The starting design was an 87-residue minibinder that laid its second strand along a strand of its target, an iron-sulfur cluster assembly accessory protein from Nitrospirota, or possibly one domain of it. All structures and binding changes described here were predicted by computation, and none was observed in an experiment.

Target sequence: MDATTTYPVVLTGNAIKEVKRIMSDNKIAGGGLRIGVTGGGCAGFTYTLNFDNEVRSDDQTYEVEGIKVIIDMKSALYLHGTTVDYTSGLTGGGFRFINPQAKGSCGCGSSFTA

Starting design: DSEWEVFYQIETDEEVDEEIIREFREIVRRAAERGQGASPELIREFERLARRARRKGYRMQVTLIELQVNGRKFFFINLYIRRRSHQ

Predicted starting complex, target first:
């Protein structure tokens, strides 16, 4: 287990703006955003965004422009290198997860971004 | 009891085989009826569709995003699909 930690997830300016808008619209004090992954393997990943401030002892935390980002240790392994973006006005609004690890290396041959 | 509200978007820069799009929408409709957000069953359905799309010359990517704020649950299913000849 490597004790040296880099920040595994980068939020773009557009993503930061949208997170702040959601927090403001929902009157969330404290500004915590938990980013996670569920699932795994050939089936792909589901990304989770939870607005809360609860931090466990094995979480990674860091601050981006006033947003406290919280990532559990398991999710951090799968999210490493991920960029979270937000797009609007092109095909509608939505968060985008650009994760280099999402390309499967299993024998099923599916290309499925999680 | 509140269930996951399901939303989807389709992003492509070209015309896509109508069968693929119809099947994607049907998978989403069933997910909305289940109201449970992501599940292994749902992921397997998208995997099967992705394999069909690949055989027809497409690269298909589905991103599943579960968002929770103040007890409200939102499930986003974002399809990106394009012709593989653009490698």
């Amino acid at each position: 287990m490597d004790a040296t930690t880099t920040y595994p997830v980068v939020l773009t300016g557009n993503a930061i703006k949208e997170v702040k808008r959601i927090m403001s619209d929902n009157k969330i004090a404290g500004g915590g955003l938990r980013i996670g992954v569920t699932g795994g393997g050939c089936a792909g990943f589901t990304y989770t965004l939870n607005f809360d401030n609860e931090v466990r002892s094995d979480d990674q935390t860091y601050e981006v422009e006033g947003i406290k980002v919280i990532i559990d240790m398991k999710s951090a392994l799968y999210l490493h290198g991920t960029t979270v973006d937000y797009t609007s006005g092109l095909t509608g609004g939505g968060f985008r997860f650009i994760n280099p690890q999402a390309k499967g290396s299993c024998g099923c041959g599916s290309s499925f971004t999680a | 009891d509140s269930e996951w509200e399901v939303f989807y978007q389709i992003e492509t820069d070209e015309e896509v085989d109508e069968e693929i799009i119809r099947e994607f929408r049907e998978i989403v409709r069933r997910a909305a009826e289940r109201g449970q957000g992501a599940s292994p069953e749902l992921i397997r359905e998208f995997e099967r569709l992705a394999r069909r799309a690949r055989r027809k010359g497409y690269r298909m990517q589905v991103t599943l995003i579960e968002l929770q704020v103040n007890g409200r649950k939102f499930f986003f299913i974002n399809l990106y699909i394009r012709r593989r000849s653009h490698q």

Binder residues L64, E66 and Q68 paired through backbone hydrogen bonds with the target's Y47, L49 and F51. Between them, I65 and L67 rested on the target's F95, F97, L49 and F51, while the binder's second helix lay against the target's A43 and F112. Each variant carried one substitution in the template, the best design up to that point.

The first substitution was N70R, in the loop after the binder's pairing strand, where asparagine hydrogen-bonded to the backbone of the target's N26. Predicted binding increased. In a shifted pose, arginine kept that bond, added one to the backbone of the target's K27 and packed against N26. Its longer reach probably helped. R70 entered the template.

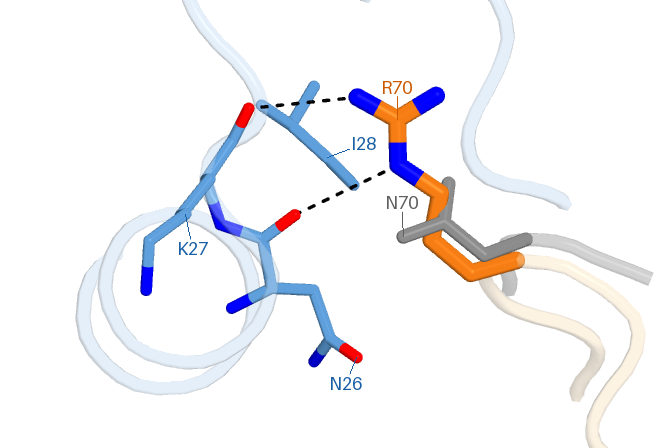
N70R beside the target's N26, K27 and I28, with the old side chain gray, the new one orange and target residues blue. Dashes in these pictures mark polar contacts in a single prediction; the text goes by what most predictions agree on, which may be fewer bonds.

V69Y changed the neighboring strand residue, which nestled against the target's I22, N26 and F51. The variant was predicted to be a far poorer binder than the template. It could not be placed reliably on the target, so its contacts were unknown. A site that suited compact valine may have lacked room for an aromatic ring, and V69 stayed.

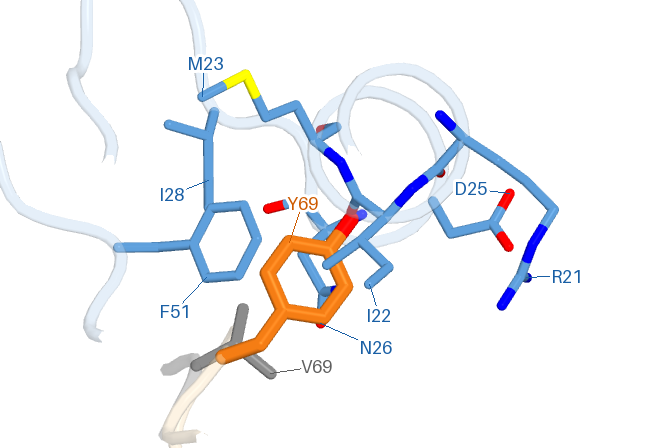
V69Y laid onto the template's pose, among target residues including I22, N26 and F51.

In the binder's second helix, F46L replaced a phenylalanine that only grazed the target's F112. This variant was expected to bind about as well as the template. The pose moved and leucine found no lasting contact, suggesting that the ring had contributed little. The substitution was not kept.

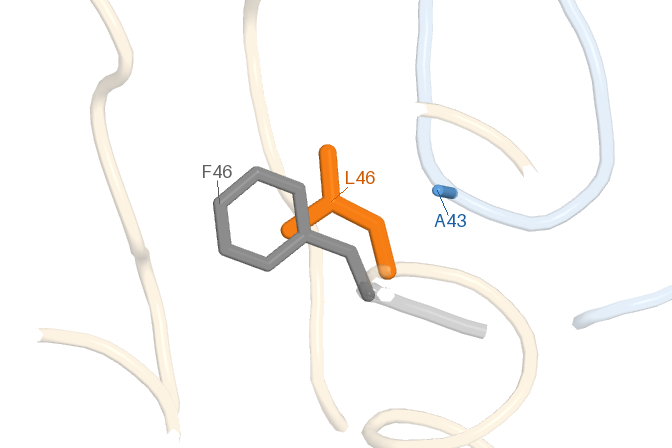
F46L near the target's A43.

L64Y altered a strand residue that lay against the target's T46 and paired with the backbone of Y47. Computed binding showed essentially no change. Tyrosine preserved both interactions in a shifted pose, and the binder's R82 now met the target's F112. The ring apparently offered nothing beyond leucine, which remained.

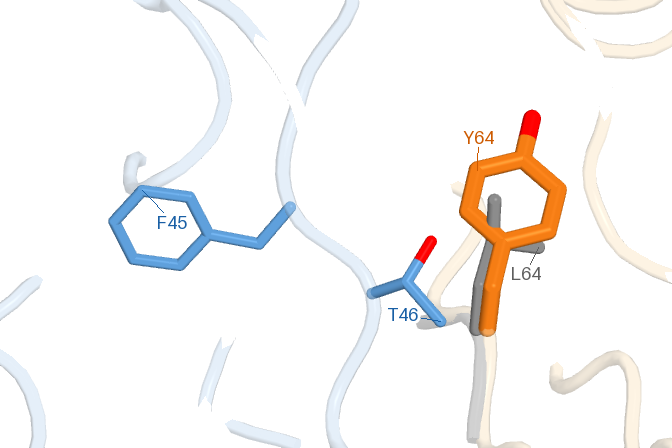
L64Y beside the target's F45 and T46.

E47D shortened a helix glutamate that brushed the target's A43 and F112. The model made this a better binder than the template. Aspartate packed against the target's G41 and C42 and hydrogen-bonded to the backbone of C42 and A43. As the pose shifted, the binder's V62 and L64 also gained backbone bonds to the target's A43 and F45, extending the strand pairing. A short carboxylate is well suited to accepting hydrogen bonds from backbone amides, and it may have steadied this glycine-rich turn. D47 was carried forward.

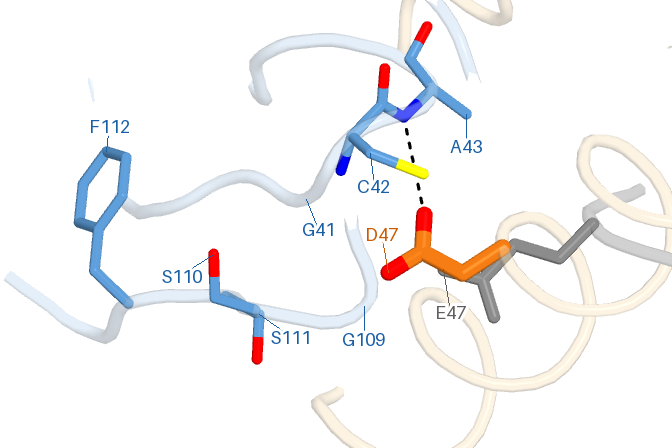
E47D with the target's G41, C42, A43 and nearby residues through F112.

A38I enlarged a binder loop residue that rested on the target's T46. The variant was expected to bind less tightly than the template. Isoleucine touched the same threonine and nothing new, so the contacts did not explain the loss. Alanine was retained.

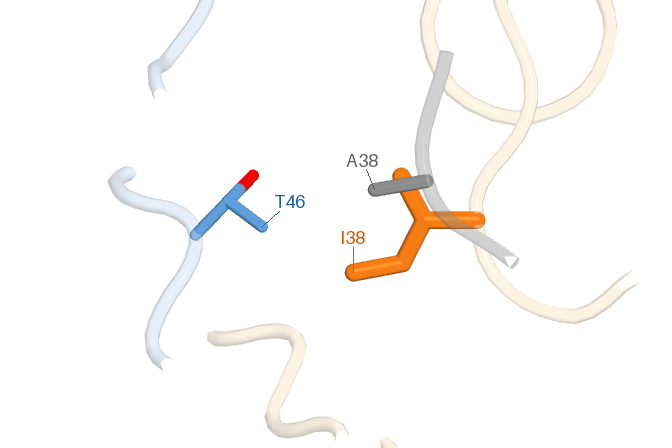
A38I beside the target's T46.

Early in the pairing strand, Q61T replaced a glutamine in light contact with the target's A43, A102 and G104. No real change in binding was predicted. Threonine only skimmed A43, while the binder's R51 gained contact with the target's C106. The glutamine's loose contacts seemed dispensable, but the template kept it.

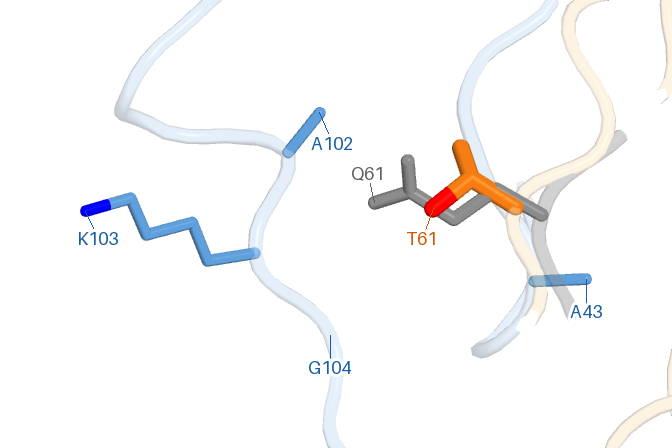
Q61T near the target's A43, A102, K103 and G104.

I43V trimmed a helix residue that glanced off the target's G40, G41 and T46. In the prediction, the binder was left much as it had been. Valine made the same faint contacts, so the missing carbon probably mattered little. I43 remained.

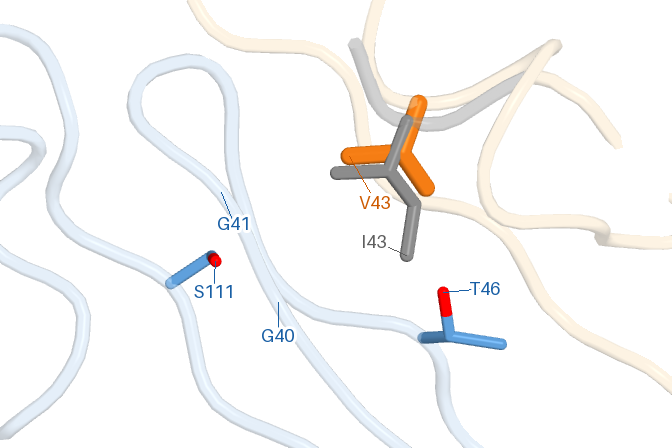
I43V near the target's G40, G41, T46 and S111.

Further along that helix, A50V enlarged an alanine that just reached the target's A43. The variant was expected to bind about as tightly as the template. Valine packed more fully on A43, but the binder's L64 lost its backbone bond to the target's F45, and I65 lost contact with the target's L49. Gain and losses may have cancelled, and A50 stayed.

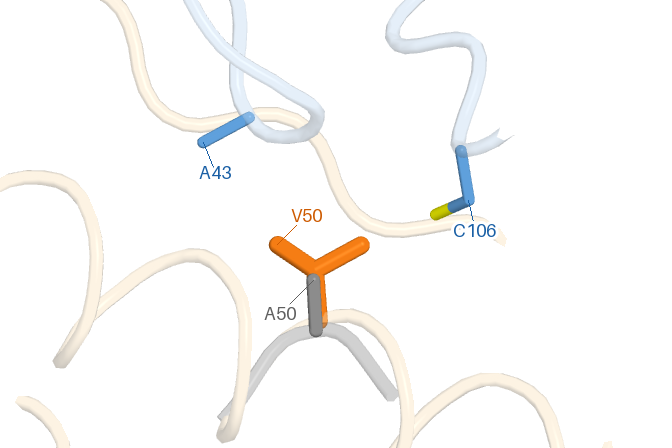
A50V with the target's A43 and C106.

L64R returned to the strand leucine, which by now paired with the target's F45 and Y47 while lying against T46. Computed binding rose. Arginine preserved all of this and added hydrogen bonds to the target's T46 and the backbone of G44, and the binder's R51 met the target's C106. The likely advantage was a side chain that could pack with its stem and donate hydrogen bonds with its tip. R64 joined the template.

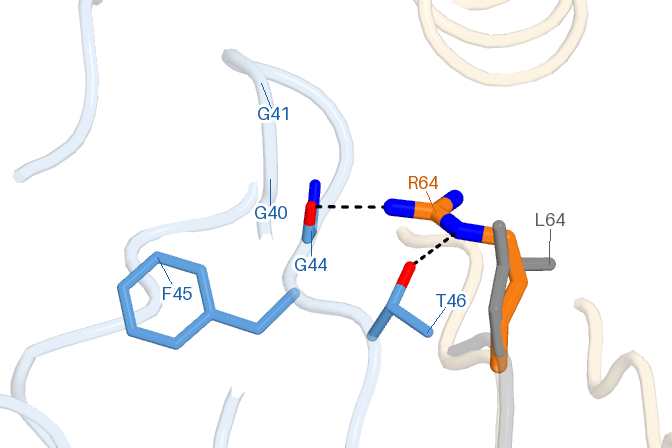
L64R with the target's G40, G41, G44, F45 and T46.

R59E reversed the charge of a binder strand residue that scarcely reached the target's G104. It was predicted to leave the binder neither better nor poorer. Glutamate made no persistent contact, and the position was probably too peripheral for charge to count. It was not adopted.

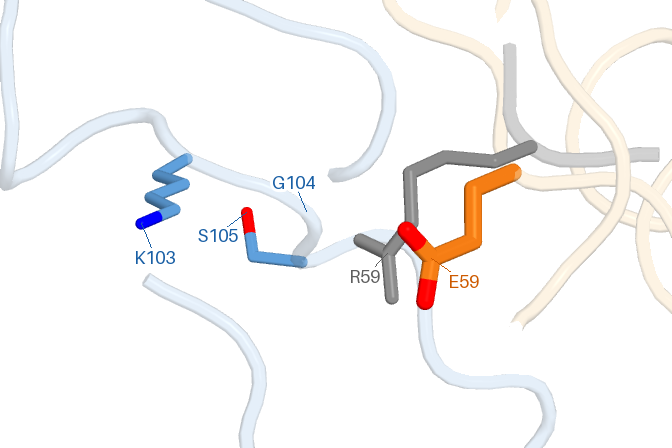
R59E near the target's K103, G104 and S105.

E66L replaced a strand glutamate that lay on the target's T46 and paired with Y47 and L49. This variant was expected to match the template in affinity. Leucine kept those interactions and added packing on the target's T48, while the binder's R70 and G71 lost backbone hydrogen bonds to the target's D52. The position may have served mainly through its backbone. E66 was kept.

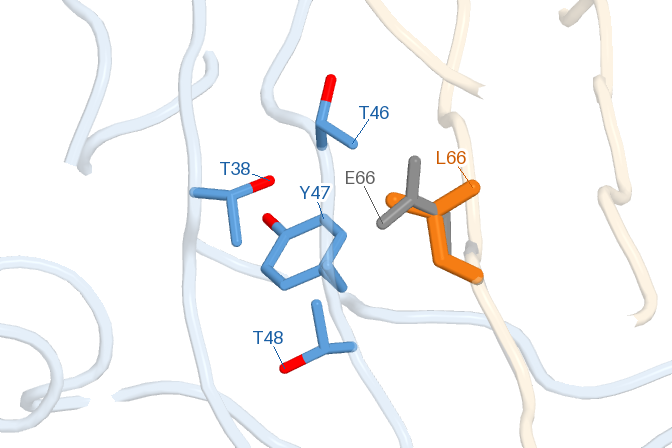
E66L with the target's T38, T46, Y47 and T48.

A38I was then tried in the current template, where the alanine still rested on the target's T46. Predicted binding decreased. Isoleucine again touched only T46, and the bonds from the binder's R70 and G71 to the target's D52 disappeared. Since E66L had shed those bonds without net cost, they were a doubtful explanation. The binder's loop may simply have preferred a small residue, and A38 stayed.

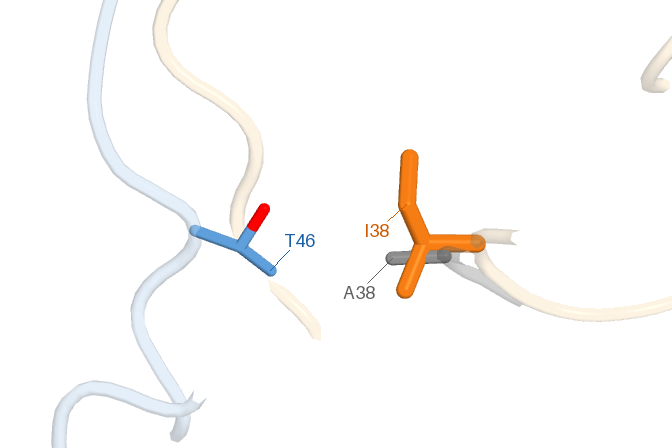
A38I in the later template, beside the target's T46.

R59N put a neutral amide in place of the binder arginine that skimmed the target's G104. The modelled variant was about as good a binder as the template. Asparagine held no stable contact, though the binder's I43 picked up the target's G39. As with glutamate, the side chain here seemed to matter little, and R59 remained.

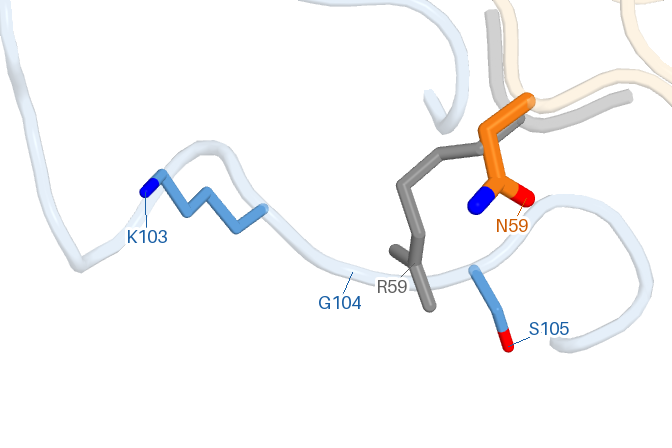
R59N near the target's K103, G104 and S105.

R54Q changed a helix arginine that leaned on the target's G107. The variant was expected to bind as well as the template did. Glutamine instead hydrogen-bonded to the backbone of the target's C106, apparently an even trade. The template kept R54.

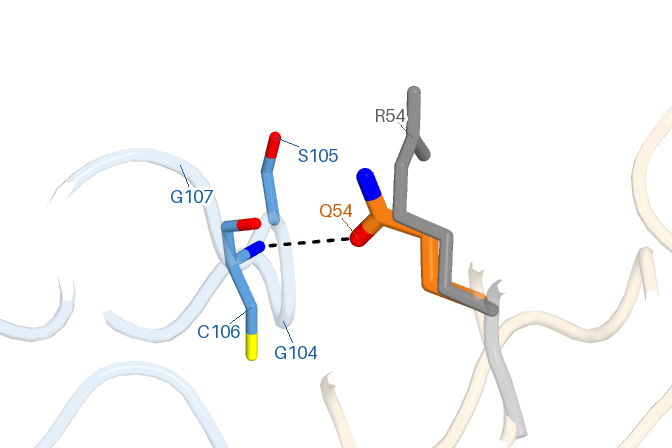
R54Q beside the target's G104, S105, C106 and G107.

R64Y replaced the strand arginine that hydrogen-bonded to the target's G44 and T46, packed on T46 and paired with F45 and Y47. Computed binding fell sharply. Tyrosine kept the pairing and packing but made neither side-chain hydrogen bond. The pose shifted, the binder's I43 lost the target's G40, and D47 lost its contact with G41 and its bond to C42. A new bond from the binder's N78 to the backbone of the target's F95 did not compensate. Tyrosine had earlier matched leucine, so the drop probably reflected the loss of arginine's bonds and a loosened hold on the turn. R64 was retained.

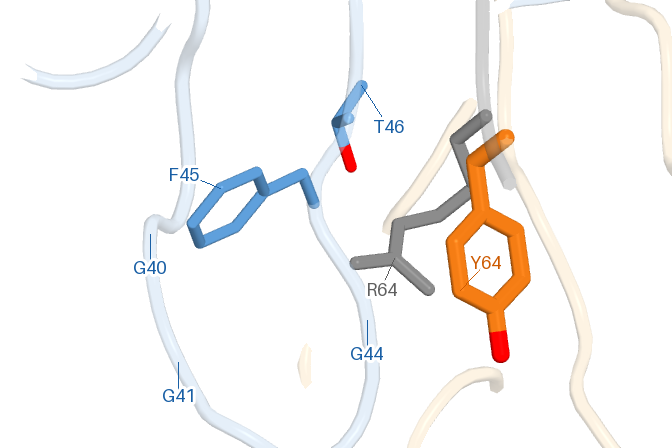
R64Y with the target's G40, G41, G44, F45 and T46.

V62M lengthened a strand residue whose backbone paired with the target's A43. It was predicted to make a poorer binder. Methionine kept the bond and packed on A43, but the binder's I43 lost contact with the target's G40. The longer, unbranched side chain may have disturbed the fit around the turn, and V62 stayed.

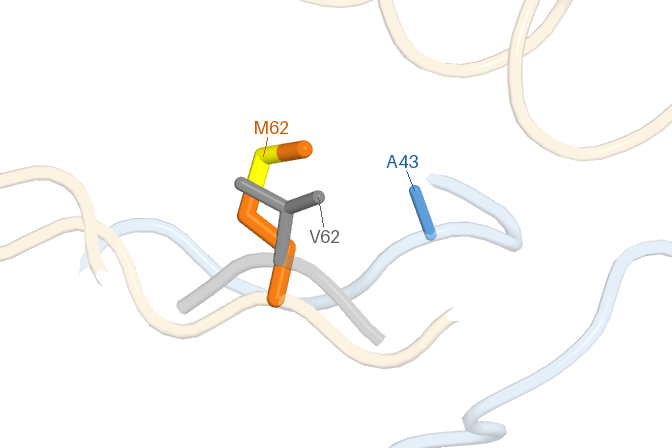
V62M beside the target's A43.

The best design overall combined N70R, E47D and L64R. It was predicted to bind far better than the starting design, and its interface was modelled with confidence.

Final design: DSEWEVFYQIETDEEVDEEIIREFREIVRRAAERGQGASPELIREFDRLARRARRKGYRMQVTRIELQVRGRKFFFINLYIRRRSHQ

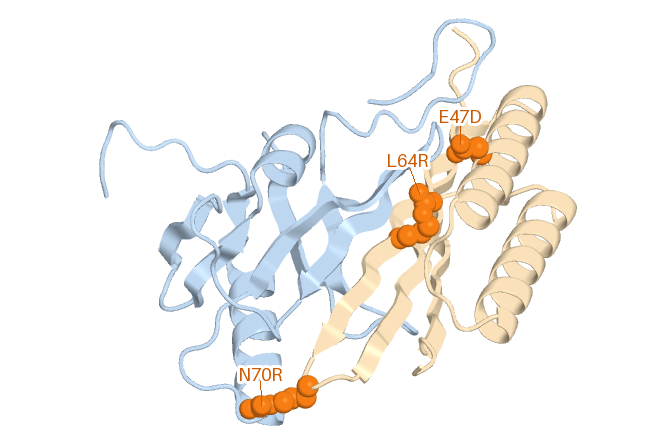
The whole final complex, with the target pale blue, the binder pale orange and the side chains that differ from the start as orange spheres.

The predictions favored a binder whose strand, at positions 62, 64, 66 and 68, paired with the target's backbone from A43 to F51. Hydrophobic I65 and L67 covered the target's L49, F51, F95 and F97, and the binder's E11 formed a salt bridge with the target's R96, although none of these three binder residues was varied. The predicted gains came from polar side chains that reached the target's backbone: a short carboxylate at binder position 47 for C42 and A43, arginine at 64 for G44 as well as T46, and arginine at 70 for N26 and K27.

Binder positions 43, 46, 50, 54, 59, 61 and 66 tolerated the substitutions tried without predicted benefit. The model preferred alanine at 38 and compact valine at 62 and 69, and it disfavored both added bulk at those sites and an aromatic ring in place of R64.